# Shaping a minibinder for NUBPL

A tryptophan sits on a loop of NUBPL, an iron-sulfur cluster transfer protein, amid leucines and methionines with charged residues nearby. A three-helix minibinder of 65 residues is modelled against this site. All structures and binding effects here are inferred by computation, not observed.

Target sequence: MGTWRRLLLFGGVSLRGGGAATVPPRGCRALGCGRQLLGAESEALKQRRTQIMSRGLPKQKPIEGVREVIVVASGKGGVGKSTTAVNLALALAANDSSKAVGLLDVDVYGPSIPKMMNLRGNPELSPNNLMRPLLNYGIACMSMGFLVEETAPLVWRGLMVMSAIEKLLRQVDWGQLDYLVVDMPPGTGDVQLSVSQNIPISGAVIVSTPQDIALMDAHKGAEMFRKVNVPVLGLVQNMSVFQCPKCKHKTHIFGADGARKLAQTLDLDVLGDVPLHLSIREASDMGQPVVFSQPGSDEAKAYLHIASEVVRRLKSSPE

Starting binder: DAVRRLFARFWDQMEEMFASGGSPSARRRMLDRMMQEIEEDDDLNDDEKEYLRQRLELLYHVFFQ

Structure prediction before any mutation:
């Protein structure tokens, strides 16, 4: 039992300025407000770190049957992270039909990936008490969204969120996957740290819009991954180009390549640009994401290119 | 609808059991009562009953196993 219950606010998770996670603790030891100014940690994180250091061993456990884990993360909500995660998973499979791809949704507060994947129903339990993912579009999918009713007035309590995420990381029967795409909750809080410390992550993809403030938040997210030895594969610049749906003319919403230059000064390699296009959102909302429903479109080609860059950078990294 | 409202009530009971750290027997009794309530509900059709039973088994596994 960690005493995280009061402190990591998943429904109301606040990102701290300055990058360090601060958690108002509960429990008898935690008059936590007195210690939070410099790298304050929850009681559960302190306990885990102490256990790791006392044993002197790596603490990450691979997800059985999964060769590469790619996390999709963002510094803030509203940047199109979940749509990018869905289309990236589909693009990985579309680019190489010999590869098995899974999608794990641990974002309790974002748009529902089950809707985007046109999946309903209950994952079954195997005889070994592993959750069997649901399948659509050739992608094995498991989601926090399968634990709740659509539009039910539910409140996730923090310890329940962490318990569910741990089960979804550890107790899904993926069979054999070449790639597992993990849609992270937004932000750089204790959920992101916990996932990064509990499973070996092959690479992180950061999703942002090209505004200066969004890029600064993306930089903070990238630095968090680097500190926990997760390779940052690069940045997806979402909503960076408007493309007329009729004549295909492209207009850079934030100036030609200015945001790309700022990303380079922040040490963020750009994997690709995704256009601001209504069809991407509409296709996802209808459960027919654009890589599946419109594979020849410029929108889908953007995701296919991003997926090829992800694979290329995974092959370049030492295992 | 009836599925959503019943599920929301079951969710609240599970959250309370999780927060209180109930014994394994208390957890099993909670699940058994919920399953009985589904079985006896006159407003749910057979498909809805099966859907809720499966969902409760999944939630019980995730939070209490």
């Amino acid at each position: 039992m960690g005493t995280w219950r009061r402190l990591l606010l998943f429904g109301g998770v606040s990102l701290r300025g300055g990058g360090a996670a601060t958690v108002p603790p509960r429990g008898c030891r935690a008059l936590g407000c007195g210690r939070q100014l410099l790298g304050a940690e929850s009681e559960a994180l302190k306990q885990r770190r102490t256990q790791i250091m006392s044993r002197g061993l790596p603490k990450q456990k691979p997800i059985e049957g999964v060769r590469e884990v790619i996390v999709v993360a963002s510094g803030k909500g509203g940047v199109g992270k979940s749509t990018t995660a869905v289309n990236l998973a589909l693009a990985l499979a579309a680019n190489d039909s010999s590869k098995a791809v899974g999608l794990l949704d641990v974002d309790v507060y974002g748009p529902s990936i089950p809707k985007m994947m046109n999946l309903r129903g209950n994952p079954e339990l195997s005889p070994n008490n592993l959750m069997r993912p649901l399948l659509n579009y050739g992608i094995a999918c498991m989601s926090m969204g399968f634990l709740v009713e659509e539009t039910a007035p539910l409140v996730w309590r923090g310890l329940m969120v962490m318990s569910a995420i741990e089960k979804l990381l550890r107790q899904v029967d993926w069979g054999q996957l070449d790639y597992l795409v993990v849609d992270m909750p937004p932000g750089t809080g204790d959920v992101q740290l916990s996932v990064s410390q509990n499973i070996p992550i092959s690479g992180a993809v950061i999703v942002s819009t090209p505004q200066d403030i969004a890029l600064m938040d993306a930089h903070k997210g990238a630095e968090m991954f680097r500190k926990v030895n997760v390779p940052v594969l690069g940045l997806v610049q979402n909503m960076s180009v408007f493309q007329c749906p009729k004549c295909k003319h492209k207009t850079h919403i934030f100036g030609a390549d200015g945001a790309r230059k700022l990303a380079q000064t922040l040490d963020l390699d750009v994997l690709g640009d995704v256009p601001l296009h209504l069809s991407i959102r509409e296709a996802s909302d209808m459960g027919q994401p654009v890589v599946f429903s419109q594979p020849g479109s410029d929108e889908a080609k953007a995701y296919l290119h991003i997926a090829s860059e992800v694979v290329r950078r995974l092959k370049s990294s030492p295992e | 609808d009836a599925v959503r409202r019943l599920f929301a009530r079951f969710w609240d009971q599970m959250e309370e059991m999780f927060a209180s750290g109930g014994s394994p027997s208390a957890r099993r009794r909670m699940l058994d009562r919920m399953m009985q309530e589904i079985e006896e509900d006159d407003d749910l059709n057979d498909d809805e009953k099966e859907y809720l039973r499966q969902r409760l088994e999944l939630l019980y596994h995730v939070f209490f196993q």

The tryptophan is the target's W156, contacted by the binder's W11 and F63. Each round makes swaps in the current lead, the best binder so far, and is judged against it.

## The start of helix 1 and nearby contacts

What is the net effect on binding of R to V at position 4 with L to E at position 59? A large predicted loss. In the lead, binder R4 hydrogen-bonds to target T151 and binder L59 rests on target L147. The variant cannot be placed reliably. A charge against leucine may be costly, but neither swap is tested alone.

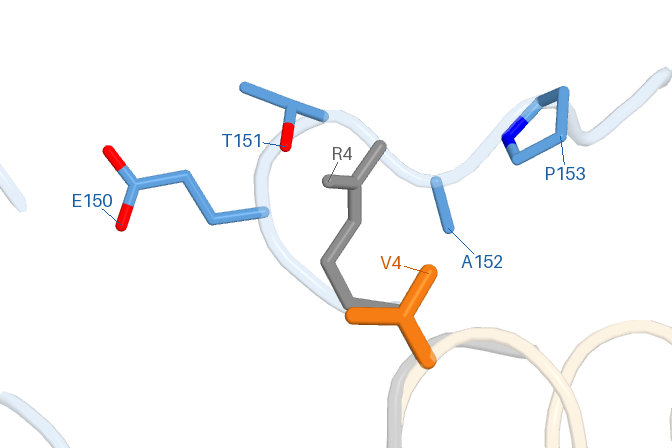
R to V at position 4 on the lead's pose near target T151 and A152, with the old side chain gray, the new orange and the target blue. In every panel, a dashed line is a polar contact in that particular model; the text follows the consensus of the predictions, so the two can differ.

Tighter or looser after A to S at position 8? Neither, by prediction. Both side chains only graze target P153 and L154. Binder R4 loses its hydrogen bond to target T151 at no evident cost.

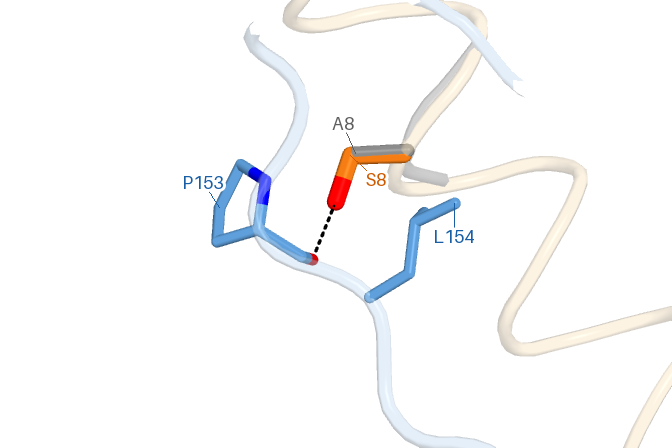
A to S at position 8, beside target P153 and L154.

What does R to D at position 4 do to affinity? It is predicted to lower it. The T151 contact disappears, and the aspartate lies near the target's acidic E149, suggesting repulsion. Binder F7 also slips off target V148 and E149.

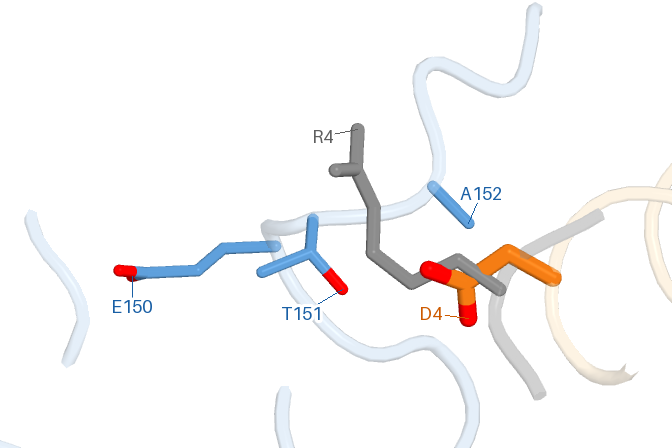
R to D at position 4, with target E150, T151 and A152.

How does binding change overall with R to T at position 4? Hardly at all in the model. Threonine keeps a hydrogen bond to target T151 and leans on A152, so a long, positive side chain seems unnecessary. The starting binder remains the lead.

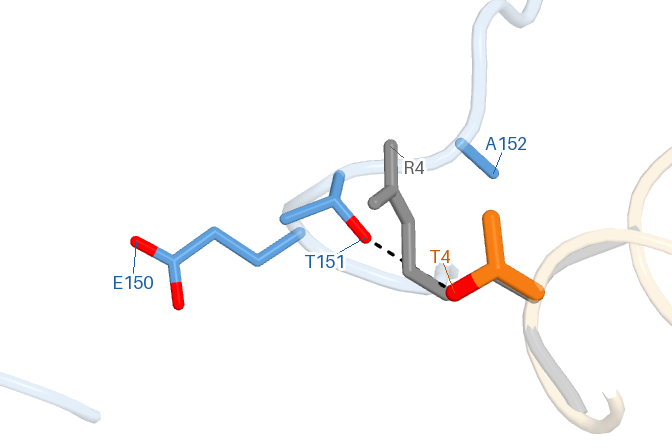
R to T at position 4, with target E150, T151 and A152.

## Helix 3 and the hydrophobic patch

Is binding tighter or looser with F to V at position 18 and L to A at position 58? Looser, as computed. Binder V18 keeps target L159 and M160 but loses S163. Where binder L58 nestled against target P123, M131 and L147, alanine merely brushes L8 and L147, and the pose shifts. Lost hydrophobic bulk is a likely cause, though either swap could be responsible.

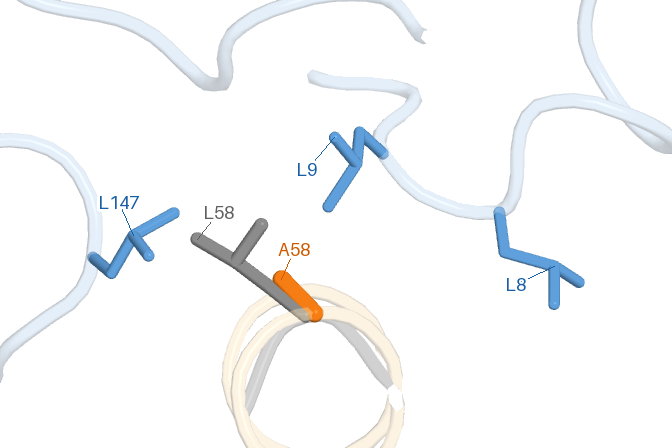
L to A at position 58, with the old binder overlaid on the new pose, near target L8, L9 and L147.

What happens to affinity with F to H at position 63? Predicted affinity falls sharply, and no dependable pose emerges. Binder F63 lies against target W156, M160 and A164, a greasy surface that probably offers little to histidine's polar nitrogens.

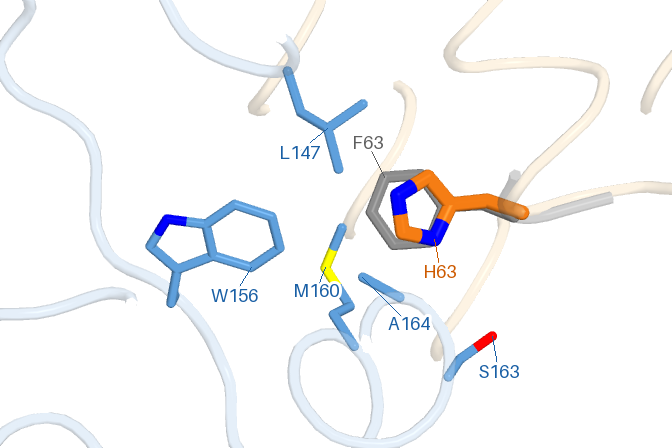
F to H at position 63 on the lead's pose, among target L147, W156, M160, S163 and A164.

What is the net effect of L to F at position 59? A loss in modelled binding. The ring keeps target L147 and reaches V148, while binder R55 stops packing against target N122. The extra bulk may disturb its neighbors despite the added contact.

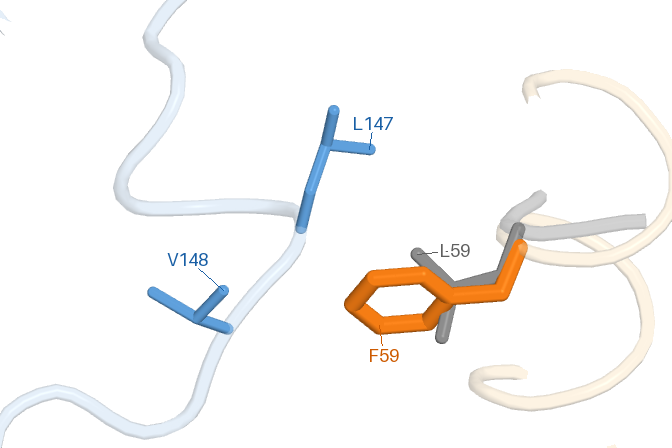
L to F at position 59, beside target L147 and V148.

Tighter or looser after L to N at position 59 and H to F at position 61? Tighter, the model predicts, and this pair becomes the current lead. Binder N59 stays against target L147 and adds a hydrogen bond to its backbone. Binder F61 gives up histidine's hydrogen bonds to target N129 and K167, but extends its packing from L125 and N129 to M131, K167 and Q171. Binder L58 also gains target F146. Both the polar anchor and the broader packing could help, and their shares cannot be separated.

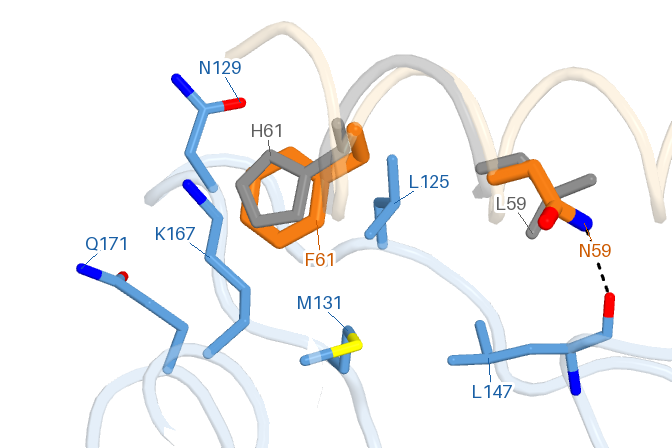
L to N at position 59 and H to F at position 61, with target L125, N129, M131, L147, K167 and Q171.

What do R to Q at position 55 and F to M at position 63 do to affinity? They lower it greatly in the prediction, leaving no trustworthy pose. Binder R55 had hydrogen-bonded to target N122 and the backbones of G121, F146 and V148. Glutamine is shorter and neutral, while methionine removes the ring beside target W156. Either change might be the problem.

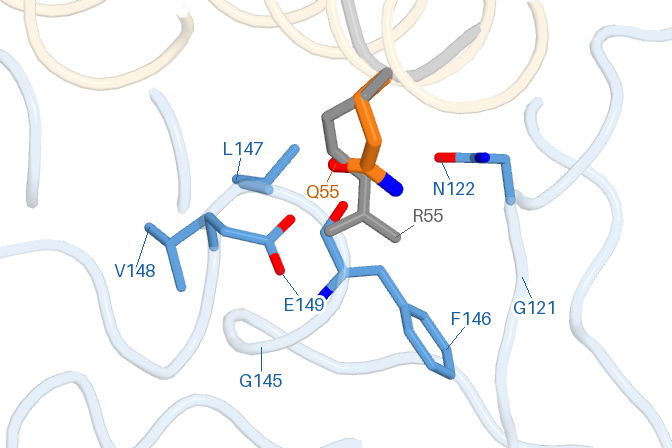
R to Q at position 55 on the lead's pose, near target G121, N122 and G145 through E149.

## The loops around target T151 and N122

How does binding change overall with R to A at position 4? There is a predicted gain, and the swap joins the lead. Alanine gives up the hydrogen bond to target T151 but sits against T151 and A152, while binder A8 settles onto target P153. A very small, uncharged side chain may let the helix approach this loop more closely.

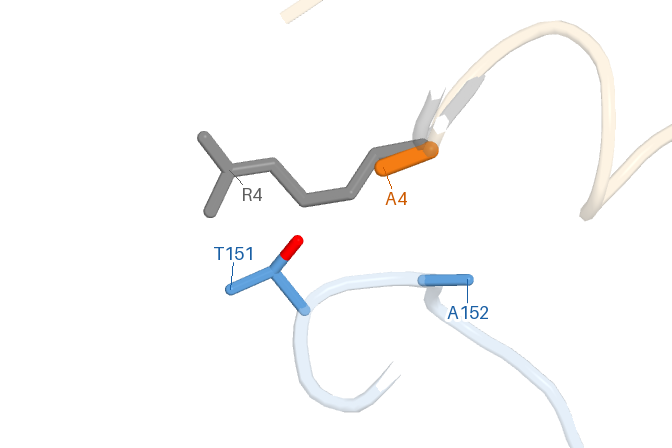
R to A at position 4, with the old binder overlaid on the new pose, beside target T151 and A152.

Is binding tighter or looser with R to K at position 55? It is computed to be tighter, so lysine is carried forward. It retains the salt bridge to target E149 and hydrogen bonds to N122 and the F146 and V148 backbones, though not G121. Its packing moves from F146 and L147 to V148 and E149. Binder Y51 gains target G121, and binder A4 leaves target T151. The slimmer positive tip may fit better, but these trades do not clearly explain the gain.

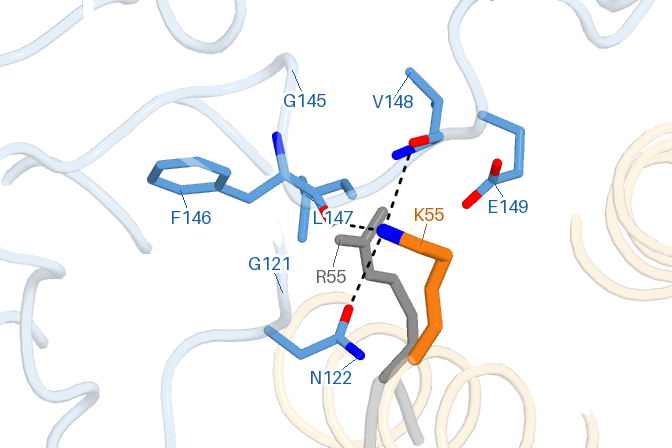
R to K at position 55, near target G121, N122 and G145 through E149.

What does Q to E at position 54 do to affinity? It leaves predicted affinity about unchanged, and the lead stays. Both side chains rest on target N122, a contact apparently indifferent to the added charge.

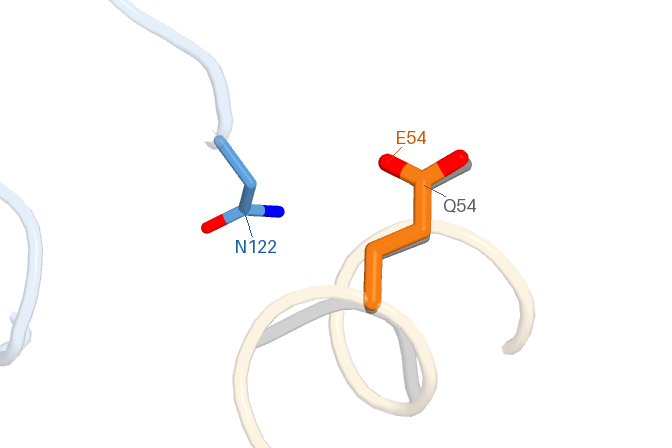
Q to E at position 54, beside target N122.

## Along helices 1 and 2

What is the net effect of S to A at position 20? Essentially none in the model. Neither side chain holds a lasting contact with the target, so the swap has little to act on.

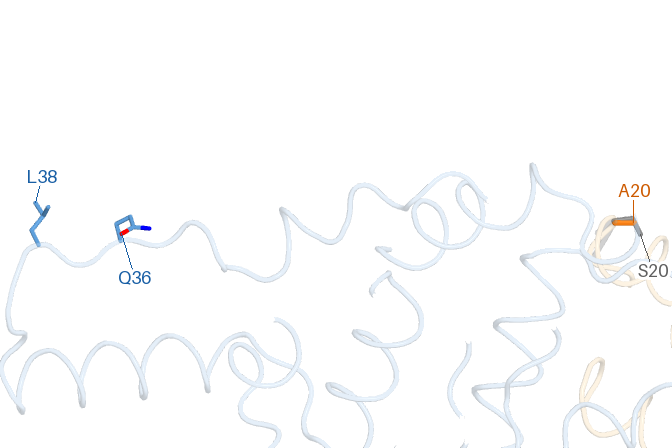
S to A at position 20, with target Q36 and L38.

Tighter or looser after Q to E at position 13 and R to N at position 27? Neither, really, by prediction. Neither position engages the target consistently before or after, and the lead is unchanged.

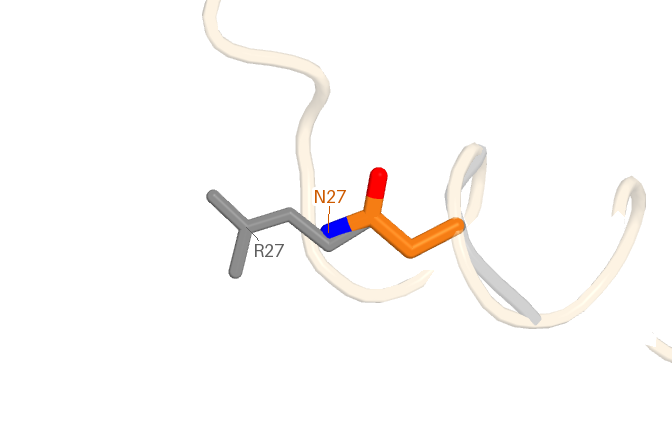
R to N at position 27, with the old binder overlaid on the new pose and no target residue near enough to draw.

## What the site asks of a binder

The best design carries A4, K55, N59 and F61. It is predicted to bind far better than the start, with a confidently modelled interface.

Final binder: DAVARLFARFWDQMEEMFASGGSPSARRRMLDRMMQEIEEDDDLNDDEKEYLRQKLELNYFVFFQ

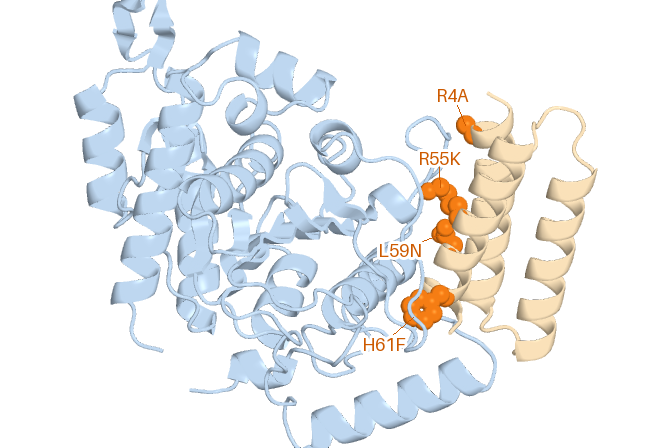
The final complex, with the target pale blue, the binder pale orange and the changed side chains as orange spheres.

The predictions favor a hydrophobic core, with binder F63 against target W156, M160 and A164, and binder L58 and V62 against target M131 and L147. Binder F7, W11 and F18 cover the stretch from target V148 to S163, although none is varied alone.

Around that core, they favor alanine at binder position 4 and a positive residue, preferably lysine, at 55, pairing with target E149 and bonding to the nearby backbone. Asparagine at 59 and phenylalanine at 61 are favored as a pair. Positions 8, 13, 20, 27 and 54 tolerate the swaps tried.

They argue against aspartate at 4, a bulky ring at 59, histidine at 63, and shrinking 18 and 58 together. Glutamate at 59 and glutamine at 55 are also suspect, though each appears only alongside another swap.